Engineer: A tryptophan sits on a helix of our target, a TPR repeat-containing protein from Methanohalophilus, right where a nanobody is modeled to bind.

Target: MEGMAAEKWFQLGFHAEYPEDKIRCYSRVLEVEKDSLIWDNEAIALVWTNKGIAHSDLTEYQEAIRCFDHALELDGNNPDIWYNRGIVYS

Starting nanobody: QVQLQESGGGLVQAGGSLRLSCVASGRTFSDALVVWFRQAPGKERKFVAAIEETGSIDAESVKGRFTISRDNAKNTVHLQMNSLKPEDTAVYYCHSYYSVDGEDYWGKGTQVTVSS

Predicted starting complex, target first:
């Protein structure tokens, strides 16, 4: 049930125009899925990655790195996460 | 037969206020994620505000000016729109989503026109 609500928050964030809205929506996903057995680690890592990208778009680089590091804890060999993290240092 | 009916739209001068209502029949809002979207001519439909049991958010474009609220006794969600700008001109749609069965519903929309 919470997993389906999380999906709707994710879709709102994905389609949101402003990075601030993306961050708020993705944070709601992470809050709902905090103790979740519904979304797997790769799905949660995607949420952290997208939240990190939104932070980077706002030039909030420390927050972006923290988000990417959370994603890497869940999906540590994902090249897309490493790529996004690398962009912050460019 | 679940139906969402928006009301409260209209023509208002810049700086004015409007209060939109979305009333559901056939199903309660109490366990729904309810979202206001708006669509300006020639633009994509955009998120404005959302509310569910544990909280609400407002889109950055309307932060501090619009407030979403829910009245479960009347099965109604409101959007209080203050400090209106011509850029807020759009058709406003109410949308509800129910996680228990994945069903979602759309209203037919209400026009808001803000004159300068």
């Amino acid at each position: 049930m919470e997993g389906m609500a999380a999906e709707k928050w994710f879709q709102l964030g994905f389609h949101a125009e402003y990075p601030e809205d993306k961050i708020r929506c993705y944070s709601r996903v992470l809050e709902v899925e905090k103790d979740s057995l519904i979304w797997d680690n790769e799905a949660i890592a995607l949420v952290w990655t997208n939240k990190g990208i939104a932070h980077s778009d706002l030039t909030e680089y420390q927050e972006a790195i923290r988000c990417f590091d959370h994603a890497l804890e869940l999906d540590g060999n994902n090249p897309d996460i490493w790529y996004n993290r690398g962009i912050v240092y460019s | 037969q679940v139906q969402l009916q928006e009301s409260g739209g209209g023509l208002v001068q810049a700086g004015g206020s409007l209060r939109l209502s979305c009333v559901a029949s056939g199903r309660t809002f109490s366990d729904a994620l309810v979202v206001w979207f708006r669509q300006a001519p020639g633009k994509e439909r955009k998120f404005v505000a959302a509310i569910e049991e544990t909280g609400s958010i407002d889109a950055e474009s309307v932060k501090g000016r619009f407030t979403i609220s829910r009245d479960n006794a009347k099965n109604t969600v409101h959007l209080q729109m203050n400090s209106l700008k011509p850029e807020d001109t759009a058709v406003y749609y109410c949308h509800s989503y129910y996680s228990v069965d994945g069903e979602d519903y759309w209203g037919k929309g209400t026009q808001v026109t803000v004159s300068s």

What surrounds that tryptophan?

Analyst: Target W9 shares a helical surface with M4, A5, K8 and L12, and with the charged D21, R24 and R28. Numbering is sequential along each chain, with no antibody scheme. The structures are models, so every effect on binding is a prediction, not a measurement.

Engineer: The first mutant is E52D+Y97F+S99A. Binder E52 touches target W9 and pairs with R28, while Y97 and S99 hydrogen-bond to the backbone of target M4 and M1.

Analyst: The set is computed to be favorable and becomes the parent sequence. D52 keeps the salt bridge, F97 lies against target M4 and K8, and A99 against A5. Both hydrogen bonds go, so they seem dispensable, but no single substitution can be credited.

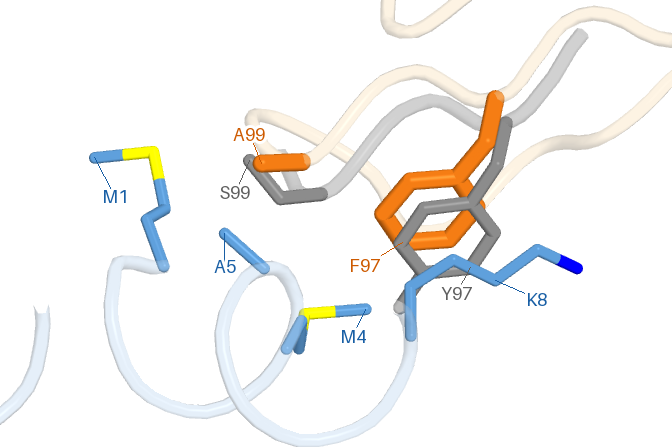
Y97F and S99A near target M1, M4, A5 and K8, with old side chains gray, new ones orange and target residues blue. The close-ups each come from a single predicted structure, whose polar contacts are dashed; the discussion ignores those that don't recur across predictions.

Engineer: Next is A50S+D52E+A59V, all in CDR2. A50 rests on target W9, D52 pairs with R28, and A59 grazes D21 and R24.

Analyst: This is computed to be strongly unfavorable. No reliable binding pose emerges. A hydroxyl against the tryptophan could be costly, but the substitutions cannot be separated.

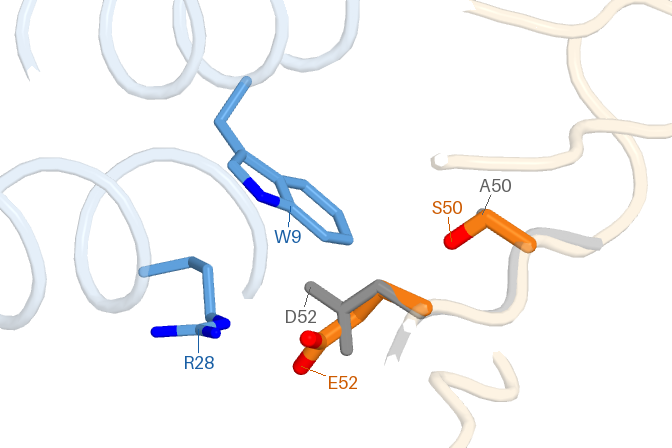
D52E and A50S near target W9 and R28, with the mutant laid onto the parent's pose.

Engineer: What about A99L? That CDR3 alanine sits against target A5.

Analyst: The computed effect is highly unfavorable, and the parent sequence stands. The model cannot place this mutant with confidence; leucine may be too large to fit so close to the helix.

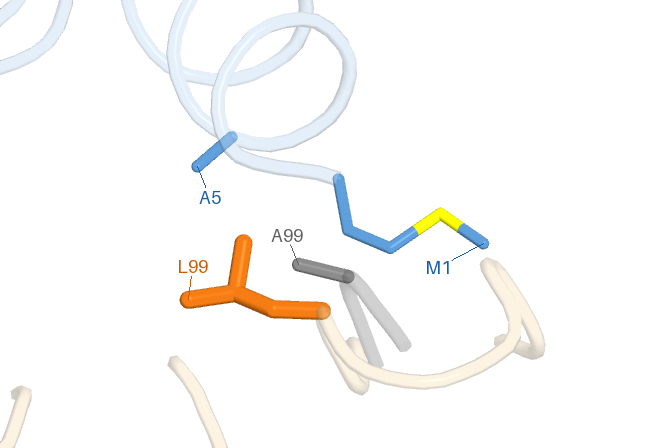
A99L beside target M1 and A5.

Engineer: And I57F, where the CDR2 isoleucine touches target W9?

Analyst: It is computed to be favorable, giving a new parent sequence. F57 reaches both W9 and R24, and binder K63 no longer sits near the like-charged R24. The larger nonpolar surface may cover the tryptophan better.

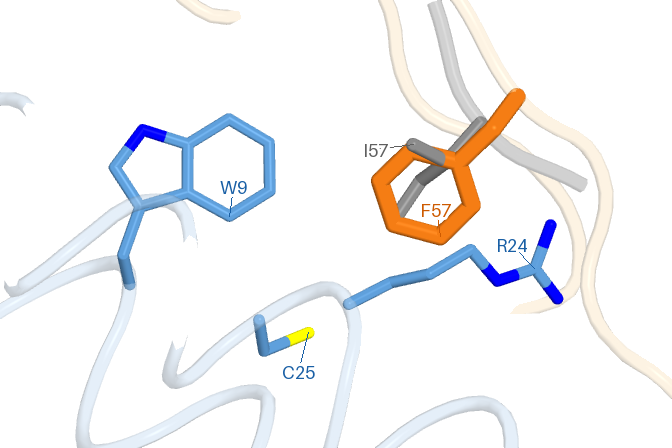
I57F with target W9, R24 and C25.

Engineer: A99S restores the original serine opposite target A5. What happens?

Analyst: It is computed to be about neutral, so alanine stays. Serine still touches A5, though binder V100 loses target M1. Small size seems to matter more here than polarity.

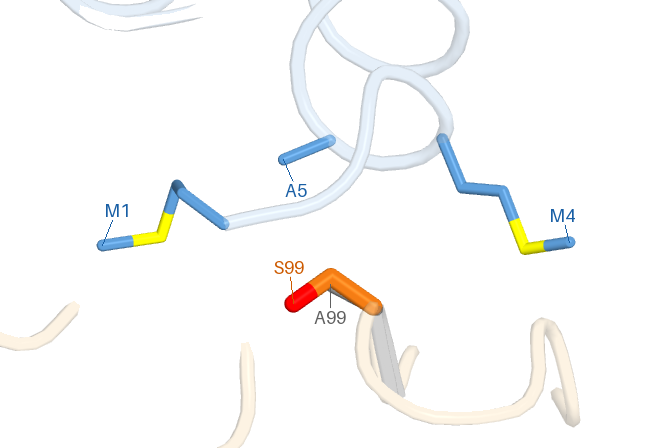
A99S near target M1, M4 and A5.

Engineer: F97W enlarges the CDR3 ring lying against target M4 and K8.

Analyst: That is computed to be unfavorable. Tryptophan adds a contact with target A5, but binder A99 loses A5 and H95 stops nestling against K8. The bigger ring probably crowds its neighbors.

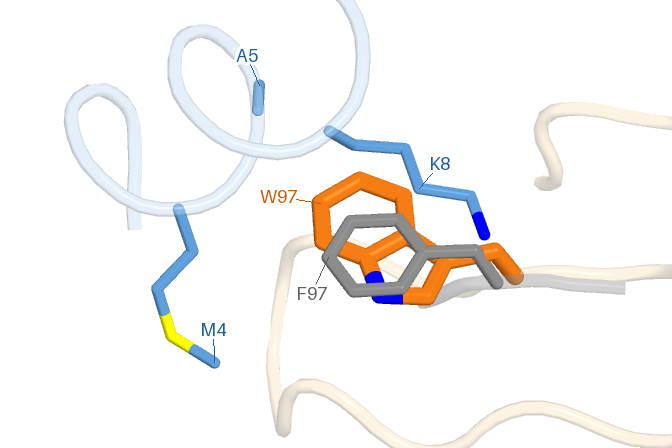
F97W against target M4, A5 and K8.

Engineer: How does D52Y fare, replacing the aspartate paired with target R28?

Analyst: It is computed to be very unfavorable. Tyrosine only brushes W9 and R28, the salt bridge disappears, and binder F47, T54 and H95 lose packing contacts. The arginine likely needs an acidic partner, though the added bulk could also hurt.

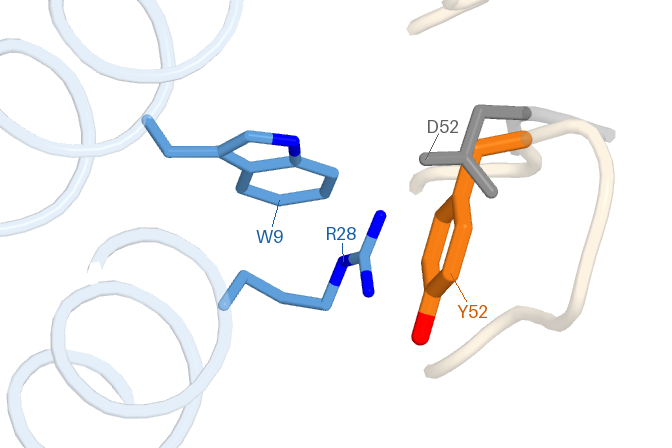
D52Y near target W9 and R28.

Engineer: In CDR1, L33 lies against target K8 and W9. What does L33Y do?

Analyst: The computed result is sharply unfavorable. Tyrosine keeps W9 but trades K8 for A5, which suggests that the long ring cannot settle into leucine's space.

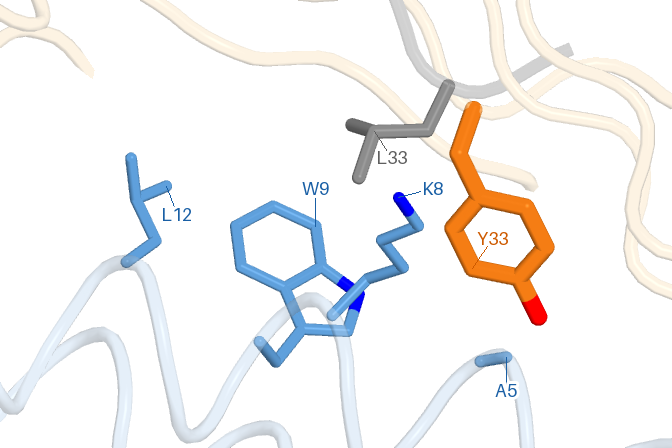
L33Y among target A5, K8, W9 and L12.

Engineer: Then H95K, in CDR3. The histidine touches and hydrogen-bonds to target K8.

Analyst: Lysine is computed to be strongly unfavorable. It puts a positive charge beside K8 and loses the hydrogen bond, a plausible cause. New contacts elsewhere, including a salt bridge from binder D104 to K8, do not compensate.

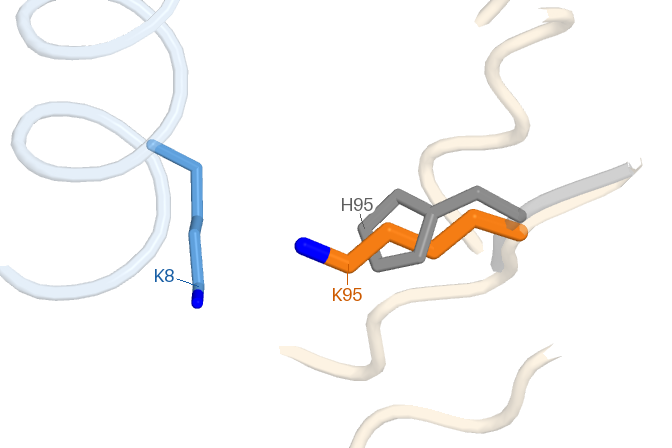
H95K next to target K8.

Engineer: F57Q puts an amide where the ring meets target W9 and R24.

Analyst: It is computed to be unfavorable by a wide margin, with no dependable pose to inspect. A polar side chain presumably makes a poor cover for the tryptophan.

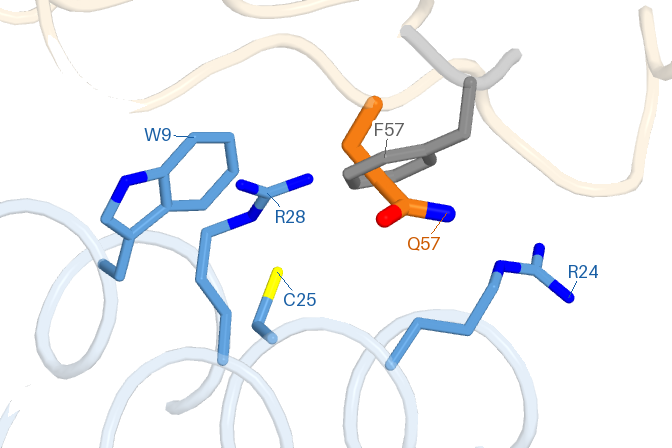
F57Q near target W9, R24, C25 and R28.

Engineer: What about A99V, again at the alanine facing target A5?

Analyst: Valine is computed to be unfavorable, though less so than leucine. It touches target M1 as well as A5, yet the trend points to a size limit: alanine and serine fit, and larger side chains cost progressively more.

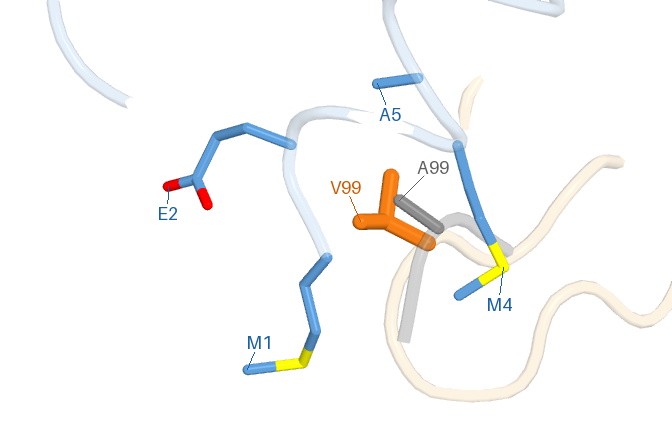
A99V with target M1, E2, M4 and A5.

Engineer: Now D52E+H95L+D101S. Binder D52 pairs with target R28, H95 hydrogen-bonds to K8, and D101 skims M4.

Analyst: Together they are computed to be unfavorable. E52 keeps the salt bridge and touches W9, while L95 hardly reaches K8 and S101 stays peripheral. Losing the histidine's hydrogen bond is a reasonable suspect, but this mutant does not isolate it.

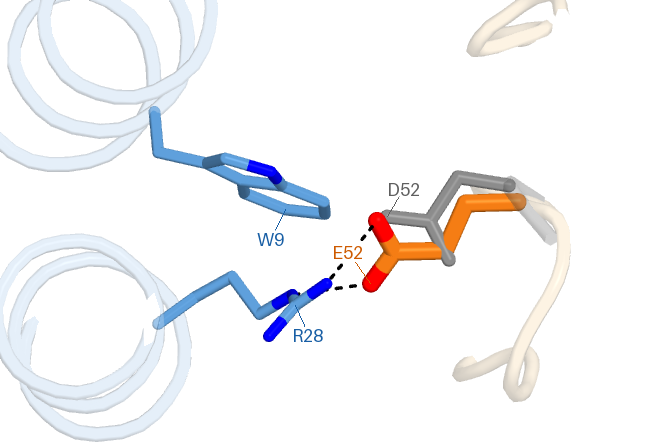
D52E beside target W9 and R28.

Engineer: L33S shrinks the leucine that meets target K8 and W9.

Analyst: The computed effect is unfavorable, although milder than with tyrosine. Serine scarcely reaches W9, binder H95 lets go of K8, and F97 loses M4. Leucine seems to be the size that fills this space and supports CDR3.

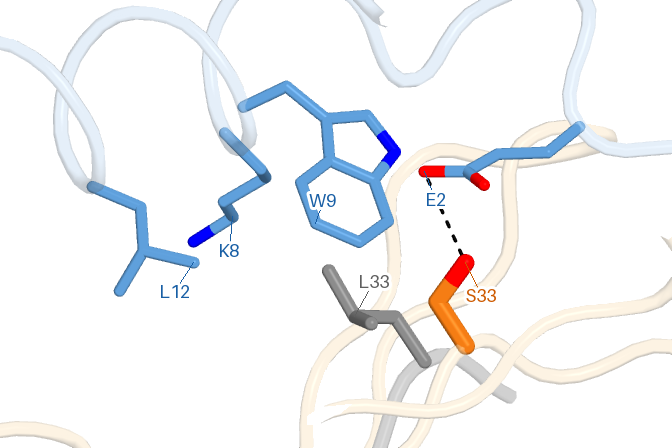
L33S near target E2, K8, W9 and L12.

Engineer: And F97M, replacing the ring against target M4 and K8?

Analyst: That is computed to be unfavorable, so phenylalanine remains. Methionine keeps K8 but loses M4, and binder H95 also loses its hold on K8. A rigid ring smaller than tryptophan's may organize this corner best.

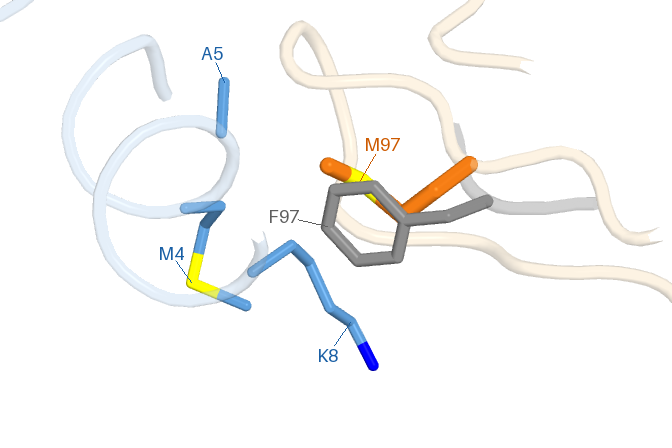
F97M with target M4, A5 and K8.

Engineer: F57L swaps the ring touching target W9 and R24 for an aliphatic side chain.

Analyst: It is computed to be essentially neutral, and the parent sequence keeps F57. Leucine touches W9 without R24, so neither aromaticity nor that arginine contact looks essential. Nonpolar cover for W9 seems to count, though the contacts do not explain why isoleucine does less well.

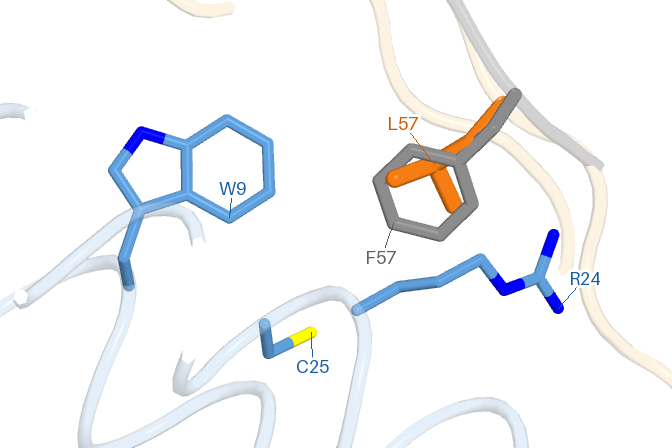
F57L near target W9, R24 and C25.

Engineer: I51M alters a CDR2 residue with no consistent target contact.

Analyst: It is computed to be favorable and joins the parent sequence. Methionine makes no stable contact either, but neighboring D52 now touches target W9. The effect may be indirect, through loop shape; the contacts leave the cause unclear.

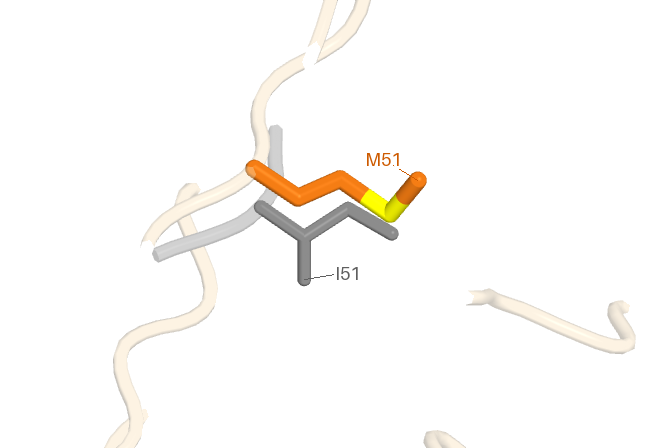
I51M, with no target residue close enough to be drawn.

Engineer: What about A59I? This CDR2 alanine only grazes target D21.

Analyst: Isoleucine is computed to be favorable and is carried forward. It reaches target W9, D21, R24 and C25, apparently filling space that alanine leaves empty. Binder F57 gains R28, S61 hydrogen-bonds to D21, and K63 pairs with E20, while the F47–D21, D52–W9 and T54–R28 contacts go. The earlier valine here comes with other substitutions, so it says little about this position.

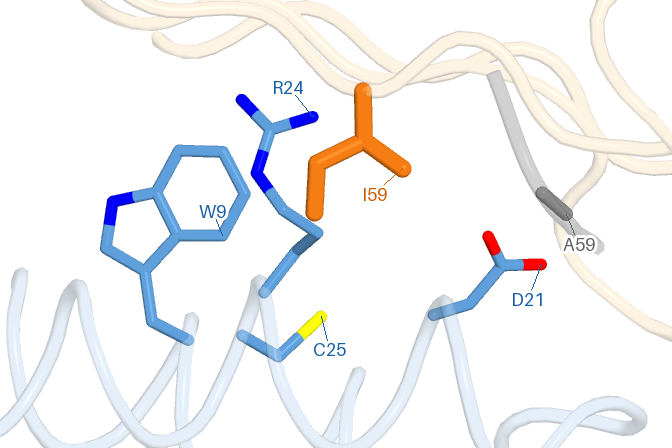
A59I among target W9, D21, R24 and C25, with the old binder laid onto the new pose.

Engineer: Which design comes out best overall?

Analyst: That last mutant, carrying I51M+E52D+I57F+A59I+Y97F+S99A. It is computed to be far more favorable than the start, and its interface is predicted with confidence.

Final nanobody: QVQLQESGGGLVQAGGSLRLSCVASGRTFSDALVVWFRQAPGKERKFVAAMDETGSFDIESVKGRFTISRDNAKNTVHLQMNSLKPEDTAVYYCHSFYAVDGEDYWGKGTQVTVSS

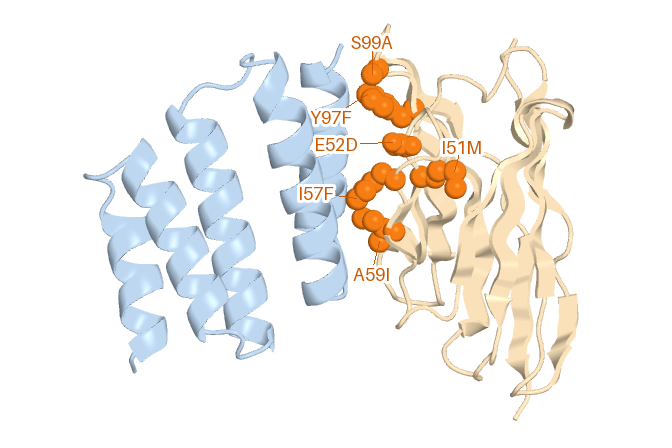
The whole final complex, with the target pale blue, the binder pale orange and side chains that differ from the start as orange spheres.

Engineer: So what does this target want from a binder?

Analyst: The predictions favor nonpolar cover around target W9: leucine at binder 33, phenylalanine or leucine at 57, and isoleucine at 59, reaching toward C25. Binder A50 also touches W9, and V35, F37 and F47 cover target L12, though none of these is varied alone. At the edges, the models favor an acid at binder 52 for target R28, and histidine at 95 to hydrogen-bond with K8. In the rest of CDR3, they prefer phenylalanine at 97 against target M4 and K8, and alanine or serine at 99 against A5. Methionine at 51 is predicted to help without steady contact.

They argue against small polar or oversized side chains at 33, a polar one at 57, losing the acid at 52, a positive charge facing K8, and extra bulk at 97 or 99. On this surface, fit appears to matter more than simply adding contacts.